A two-helix minibinder against an LprI family protein

The target is a lysozyme inhibitor LprI family protein from Mucilaginibacter, or possibly one domain of it: MKNFLLPILLLVTATVFAQKTDYPKEVTPEIAKKINAKIENEIPALLVKLEKNNRERTDKFDEGIKFGVDTFKIERYFEEYMKVDYSTAGKESACNQAADKYDALMNRYYKLLMAKLKPKDRPSLIAAQRSWIAFRDNESKLFDVLCKDAYSGGGTKENIAMADHYYTLVKERTLKLFEYYAGLYN

The starting design is a 66-residue minibinder: MSEEERERKERLRKILKALGPTYRALSQAEFELIVAEDDPEALERVREAKRAVISAMQRVVRRIEQ

Here is the predicted structure of the unmutated complex.
């Protein structure tokens, strides 16, 4: 059975950028700049879609739009990065970068939630976030154990699985904090 | 794969496995600085450290593939 890498390669054509080999390429700062420019060109259409069904301009509406744009950029960059560098190293790097960006969004929505909470209620959010951090670390330790040959059966791409697992943990918490913020009555 | 190459990759993987927990510890420290709201310089230093660890991880991962 032939290796499935073949179809990706021959569309990258005869120009300097298009003169690619049958292997993944490192995402250099110049390639990253091109990826980001491509995504920026997609934002006007996204904004039309996000604004289409909203009639009131509130701080929560504006943050909802911003959240939609920010998450779109993270996921689109992840996808474009992996089209260029689909190596094991590239996949792992893409997950780590996406996790870092979601970590920043998580802290943004933590701060927005804190601003909306009355002072007497703020300790509950702080406690919940500290508990989630502890869960994150213990979950990562458990997943590392589960990736070992004794449980995975060997052949596991452990580094990719670990990076993807961490990315998922942070993304899920970010989405949850946004949901709390977006659902606030006030 | 030669014995030298296998040993090199093993060492690089040990380094990578140390960087993950390091990043998570920095993210935890960042959160506590956010809670405290009293030292924007320290917060920026921790954010810089997080970026440096991500950069180091990317470099180490690339070297494993070489």
């Amino acid at each position: 059975m032939k290796n499935f890498l073949l179809p990706i390669l021959l569309l990258v054509t005869a120009t300097v950028f298009a003169q690619k080999t049958d292997y993944p390429k490192e995402v250099t700062p110049e390639i990253a700049k091109k990826i980001n420019a491509k995504i920026e060109n997609e934002i006007p259409a996204l904004l039309v879609k996000l604004e289409k069904n909203n009639r009131e301009r509130t701080d929560k509406f504006d943050e909802g739009i911003k959240f939609g744009v920010d998450t779109f950029k993270i996921e689109r960059y992840f996808e474009e990065y992996m089209k260029v560098d689909y190596s094991t190293a590239g996949k792992e790097s893409a997950c780590n970068q996406a996790a870092d960006k979601y970590d920043a969004l998580m802290n943004r929505y933590y701060k927005l939630l804190m601003a909306k909470l009355k002072p007497k209620d703020r300790p509950s959010l702080i406690a919940a976030q500290r508990s989630w951090i502890a869960f994150r670390d213990n979950e990562s330790k458990l997943f590392d154990v589960l990736c070992k040959d004794a449980y995975s059966g060997g052949g596991t791409k452990e580094n990719i699985a670990m990076a993807d697992h961490y990315y998922t943990l942070v993304k899920e918490r970010t989405l949850k904090l946004f949901e709390y913020y977006a659902g606030l009555y006030n | 794969m030669s014995e030298e190459e296998r040993e090199r990759k093993e060492r690089l993987r040990k380094i990578l496995k140390a960087l993950g927990p390091t990043y998570r510890a920095l993210s935890q420290a960042e959160f506590e600085l956010i809670v405290a709201e009293d030292d924007p310089e320290a917060l920026e230093r921790v954010r810089e450290a997080k970026r440096a660890v991500i950069s180091a991880m990317q470099r180490v991962v690339r070297r494993i593939e070489q």

The site is mostly helical. On the target, Tyr110, Ile126 and Ile133 offer nonpolar surface, with Lys111 and Arg130 alongside. Asp100, Asp103, Arg136, Asp137 and Tyr166 form a polar middle, and the site extends to Ala89 and the loops carrying Glu26 and Asp85. The binder lays two helices across this surface. Each round edits the current lead and is compared with it. Every structure and binding effect described here is predicted by computation, not measured.

Round 1 is E32A, on the binder's first helix, where Glu32 forms a salt bridge with the target's Arg130. The variant is a far poorer predicted binder, with no reliable placement on the target. Alanine has neither the reach nor the charge to pair with arginine, so this bridge probably helps hold the helix in position.

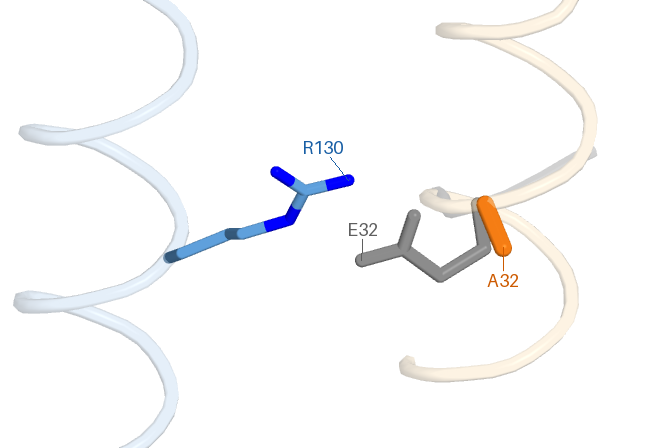
E32A beside Arg130, with the old side chain gray, the new one orange and the target's residues blue. These views use one predicted model apiece and draw its polar contacts as dashes; some don't hold up in repeat predictions, and the text doesn't count them.

Round 2 combines A25N, R51K, Q58K and E65D. The binder's Ala25 and Arg51 have no lasting partners, while on the second helix Gln58 rests against the target's Gln97, and Glu65 against Thr88 and Ala89. The predicted effect is positive, and all four edits enter the current lead. Positions 25 and 51 stay free, but Lys58 and Asp65 hydrogen-bond to the target backbone at Val27 and Ala89, respectively. These bonds may secure the end of the helix, though no single edit can be credited.

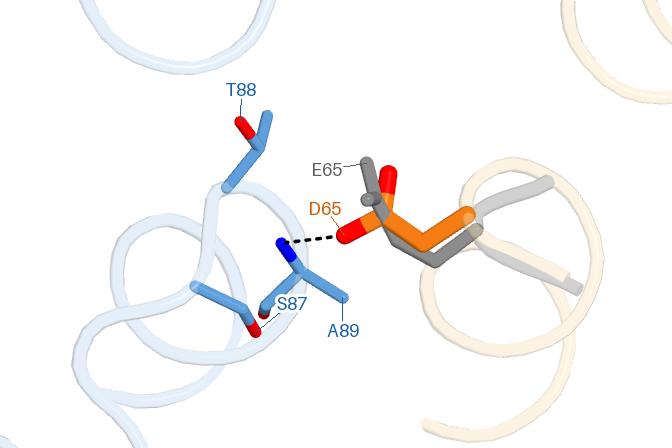
E65D with the target's Ser87, Thr88 and Ala89.

In round 3, I34R replaces a first-helix isoleucine nestled against the target's Asn107, Tyr110 and Lys111. This is expected to hurt badly, and the complex no longer takes a trustworthy shape. Arginine likely spoils a compact nonpolar fit while bringing positive charge up to Lys111.

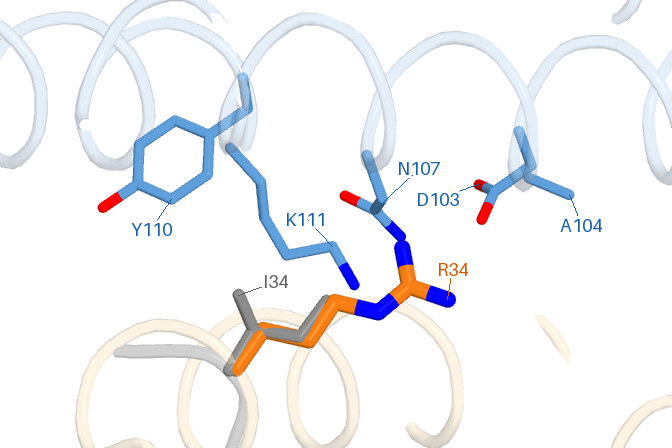
I34R, overlaid on the earlier design's pose, with the target's Asp103, Asn107, Tyr110 and Lys111.

Round 4 brings R13Q, Y23I, F31L and R47Y. The binder's Arg13 grazes the target's Asn159, and Arg47 lies near the similarly charged Lys111. Tyr23 hydrogen-bonds to Asp100 and leans on Tyr166, while Phe31 sits against Tyr110, Gln129 and Ile133. The set is computed to be strongly unfavorable, leaving the binding geometry uncertain. Losing both aromatic rings is a plausible cause, but their effects cannot be separated from the rest.

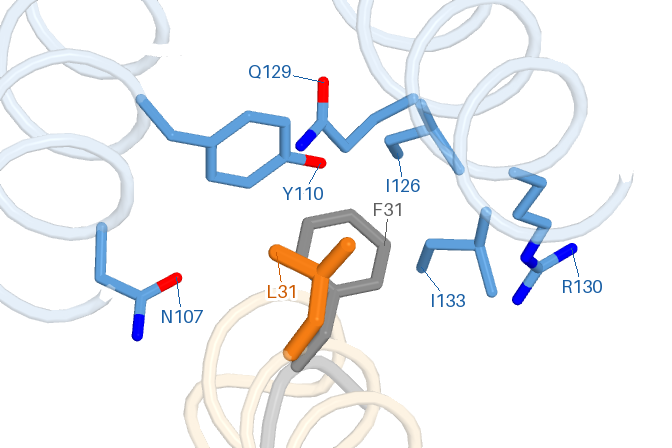
F31L among the target's Tyr110, Ile126, Gln129 and Ile133.

Round 5 tests I34A, V35S, V61L and R62F. Ile34 has the partners just described, and Val35 touches the target's Ile126. On the second helix, Val61 meets Ala89 and Glu92, and Arg62 lies along Glu26 and pairs with Asp85. The variant is predicted to bind much more weakly, and no dependable pose emerges. Stripping nonpolar surface from one end of the interface and a salt bridge from the other may be too much.

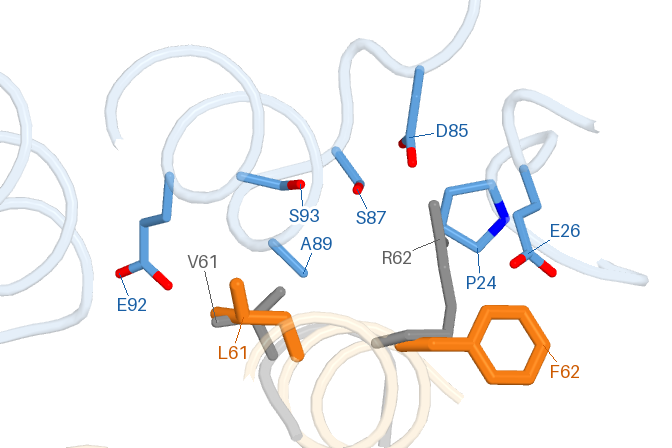
V61L and R62F near the target's Glu26, Asp85, Ala89 and Glu92.

Round 6 restores the starting glutamine with K58Q, replacing the lysine that bonds to the backbone of the target's Val27. Predicted binding is essentially unchanged, and Lys58 stays. Gln58 hydrogen-bonds to the target's Tyr81 instead, so either polar side chain seems able to find a partner. The lysine alone is therefore unlikely to explain round 2.

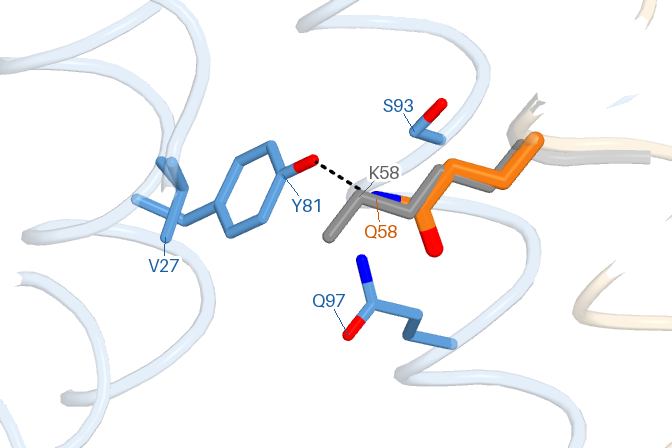
K58Q with the target's Val27, Tyr81, Ser93 and Gln97.

Round 7 makes the single edit Y23R, at the tyrosine that contacts the target's Asp100 and Tyr166. The predicted effect is sharply negative. Arg23 still lies against Tyr166, but it hydrogen-bonds to Asn96 in place of Asp100. An arginine looks attractive beside an aspartate, yet no salt bridge forms. The rigid ring probably fills this space and presents its hydroxyl in a way a flexible chain cannot.

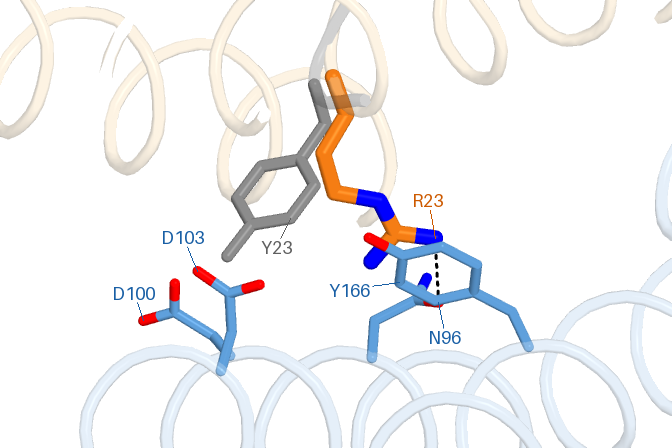
Y23R with the target's Asn96, Asp100, Asp103 and Tyr166.

Round 8 joins G20L and T22V, at first-helix positions without regular target contact, to K58Q and D65E, which remove the side chains bonded to the backbone of the target's Val27 and Ala89. The result is a poorer predicted binder. Leu20 just brushes Met162, Val22 finds nothing, and Gln58 bonds to Ser93. Glu65 rests on Thr88 and Ala89 without the hydrogen bond. Since K58Q alone was neutral, suspicion falls on the longer acid or the first-helix edits.

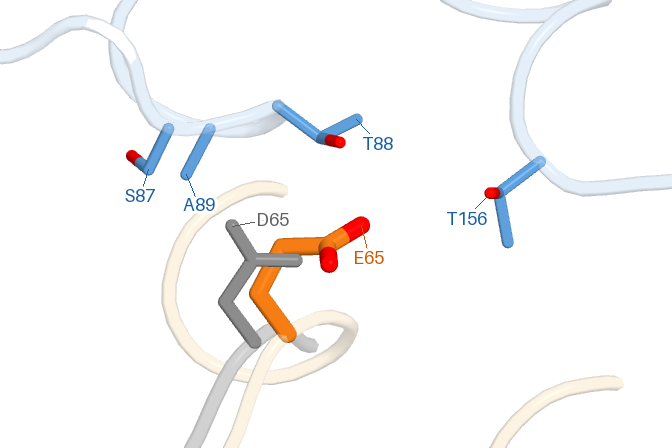
D65E beside the target's Ser87, Thr88 and Ala89.

In round 9, V61A trims the second-helix valine that touches the target's Ala89 and Glu92. The edit is computed to be favorable and joins the current lead. Ala61 touches only Ala89, and elsewhere the binder's Lys51 gains a salt bridge with Asp100. The smaller side chain may let the helix seat more comfortably, and alanine also favors a helix more than valine does.

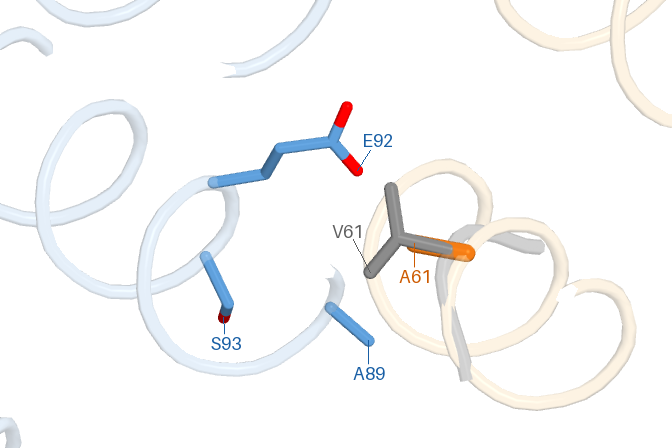
V61A facing the target's Ala89, Glu92 and Ser93.

Round 10 tries R24Y, S27G, F31M and A61G. The binder's Arg24 pairs with the target's Asp137, lies against Arg136 and Tyr166, and has a backbone hydrogen bond with Arg136. Ser27 bonds to Asp103, Phe31 occupies the patch around Tyr110, and Ala61 meets Ala89. Together the edits are expected to hurt severely, and the binder has no convincing position. Central polar contacts and an aromatic ring go at once, and the glycines probably loosen both helices.

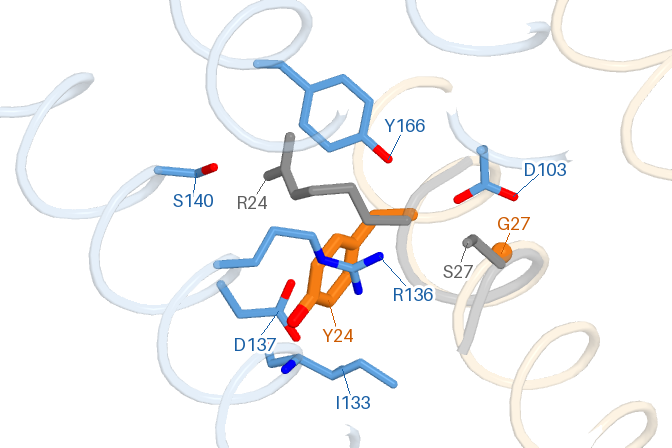
R24Y and S27G, superposed on the earlier design's pose, with the target's Asp103, Arg136, Asp137 and Tyr166.

Round 11 consists of R24K, E30R, M57P and D65F. Arg24 and Asp65 hold the target's Asp137 and Ala89, as before. Glu30 sits near the likewise negative Asp103, and Met57 touches Asn96. This variant is predicted to bind far more weakly, with its docking unresolved. Proline within the second helix is an obvious suspect and could mask any benefit from reversing the charge at position 30.

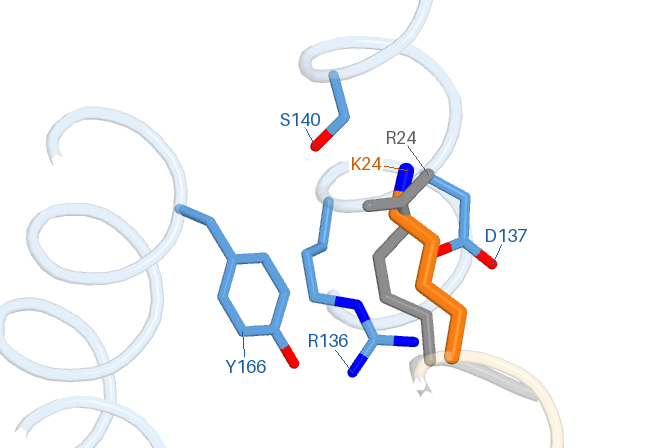
R24K with the target's Arg136, Asp137, Ser140 and Tyr166.

Round 12 applies F31W, E32K, K58N and A61S. The old residues contact the target's Tyr110 patch, Arg130, Val27 and Ala89, respectively. The combination is computed to be very unfavorable and yields no credible complex. Lysine would put positive charge against Arg130, which agrees with the lesson of round 1, though tryptophan may also crowd the patch.

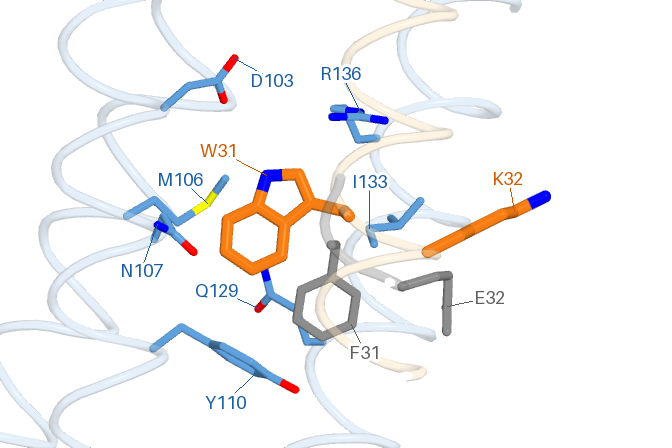
F31W and E32K, with the target's Asn107, Tyr110, Gln129 and Ile133.

Round 13 is L16H, at a first-helix leucine that only skims the target's Glu92 and Asn159. It makes no real difference to predicted binding and is not kept. His16 lies against both residues and hydrogen-bonds to Glu92, while the binder's Lys50 gains a bridge to Asp100. However, Lys58 loses its bond to Val27, and Asp65 its packing against Ala89. The gains and losses may simply cancel.

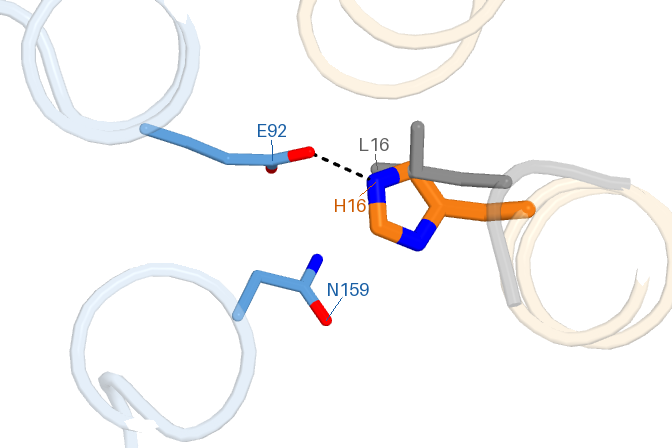
L16H with the target's Glu92 and Asn159.

Round 14 groups L16T, R47Y, K58L and R62F. Leu16 makes the light contacts just noted, Arg47 is near the target's Lys111, Lys58 bonds to Val27, and Arg62 pairs with Asp85. The outcome is a much poorer predicted binder whose orientation cannot be trusted. Leucine and phenylalanine cannot supply the polar bonds to the target's loops, which may explain part of the loss.

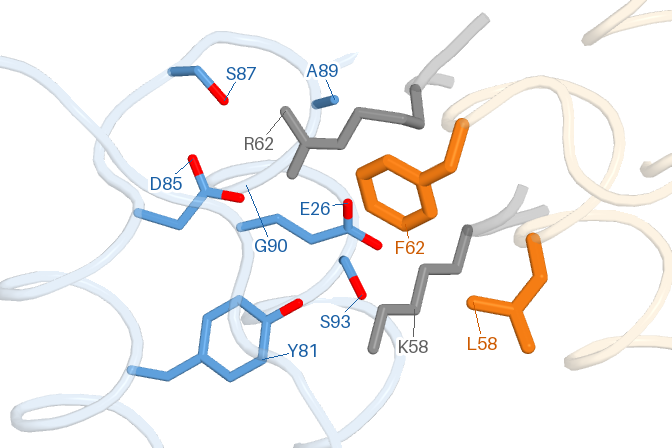
R62F and K58L, placed on the earlier design's pose, near the target's Glu26, Tyr81, Asp85 and Ser87.

Round 15 introduces Y23D, Q28D, E30Q and K50E. Tyr23 bonds to the target's Asp100, Gln28 rests on Ile133, and Glu30 and Lys50 both lie by Asp103, the lysine in a salt bridge. The predicted effect is heavily negative, and no clear binding mode remains. Although one acid is removed, three are added, and those at 23 and 50 would likely be repelled by the target's aspartates.

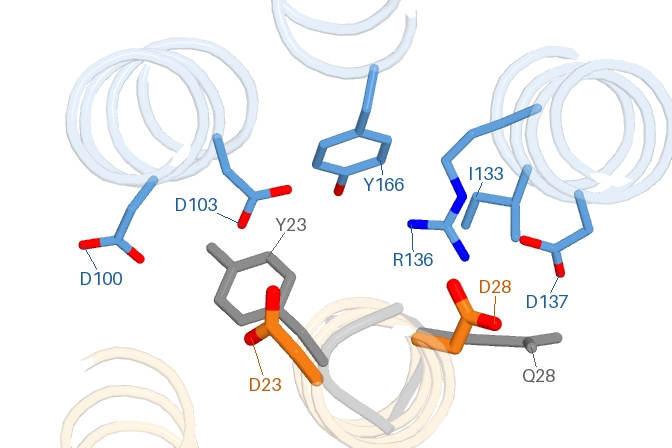
Y23D and Q28D, mapped onto the earlier design's pose, with the target's Asp100, Asp103, Ile133 and Asp137.

Round 16 makes A18L, P21K, R47K and S55A. Of the old residues, only Arg47 stays near the target, beside the positive Lys111. The variant is predicted to bind more tightly and becomes the current lead. None of the new side chains holds a target contact, but the close approach to Lys111 is gone, Leu16 settles against Asn159, and Lys50 adds a bridge to Asp100. Less repulsion and a steadier helix without proline are both plausible reasons, though neither is isolated.

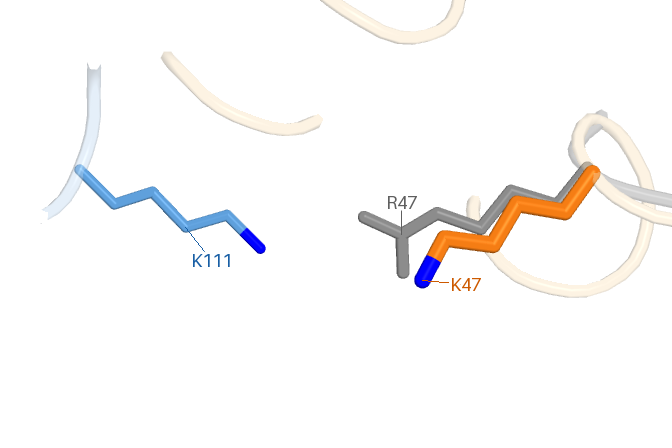
R47K and the target's Lys111.

Round 17 combines R13M, S27P, I54V and D65Q. Arg13 grazes the target's Asn159, Ser27 bonds to Asp103, Ile54 lies against Asn96 and Asp100, and Asp65 bonds to Ala89. The set is expected to hurt greatly. Met13 reaches Thr88 and Gln65 bonds to Asp85 and Ser87, but Pro27 merely touches Asp103 and Val54 keeps only Asp100. The binder's Arg24 also loses its bridge to Asp137, and Lys58 its bond to Val27. Proline may distort the first helix enough to disturb its neighbors.

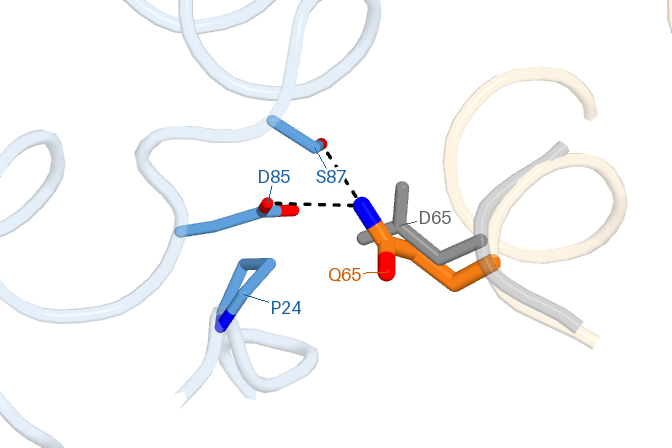
D65Q, with the old binder laid onto the new pose, near the target's Pro24, Asp85 and Ser87.

Round 18 tests L16F, Y23I, S27E and I34L. Leu16 touches the target's Glu92 and Asn159, Tyr23 and Ser27 bond to Asp100 and Asp103, and Ile34 meets Asn107, Tyr110 and Lys111. This is a poorer predicted binder. Phe16 keeps the same partners, but Ile23 hardly reaches Tyr166 and Leu34 retains only Asn107. Glu27 gains a salt bridge to Arg136 and a hydrogen bond to Tyr166 while crowding both aspartates. Thinner packing and repulsion probably outweigh the new bonds.

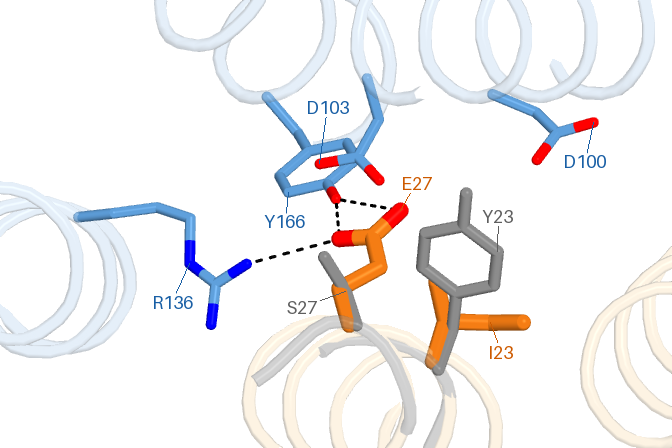
S27E and Y23I with the target's Asp100, Asp103, Arg136 and Tyr166.

The best design is the round 16 lead, carrying A18L, P21K, A25N, R47K, R51K, S55A, Q58K, V61A and E65D. It is a far better predicted binder than the start, with a confidently modelled interface: MSEEERERKERLRKILKLLGKTYRNLSQAEFELIVAEDDPEALERVKEAKKAVIAAMKRVARRIDQ

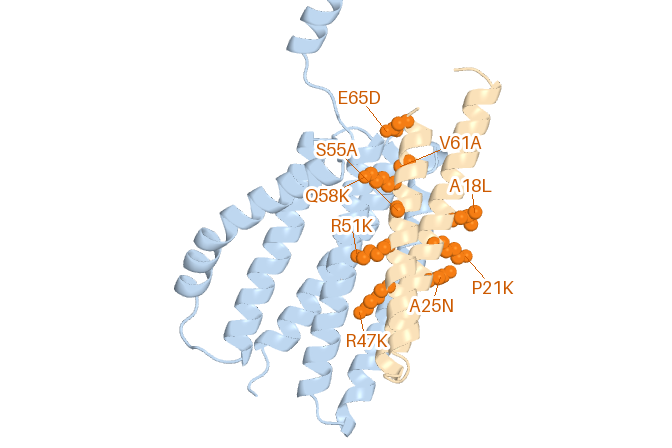
The final complex, with the target pale blue, the binder pale orange and side chains that differ from the start as orange spheres.

Against this target, the predictions favor preserving the first helix's central face. Single edits give the clearest support to the binder's Tyr23 against the target's Asp100 and Tyr166, an acid at 32 for Arg130, and isoleucine at 34 against Tyr110 and Lys111. Grouped edits suggest, less firmly, keeping Arg24 for Asp137, a small hydrogen-bonding residue at 27 for Asp103, and Phe31 on the nonpolar patch.

On the second helix, the predictions favor alanine over valine at 61 and, more tentatively, Lys50 for the target's aspartates, Arg62 for Asp85 and a short acid at 65 for the Ala89 backbone. Position 58 accepts lysine or glutamine, and 16 accepts leucine or histidine. They argue against acids facing Asp100 and Asp103, positive charges facing Lys111 or Arg130, and new prolines or glycines within the helices.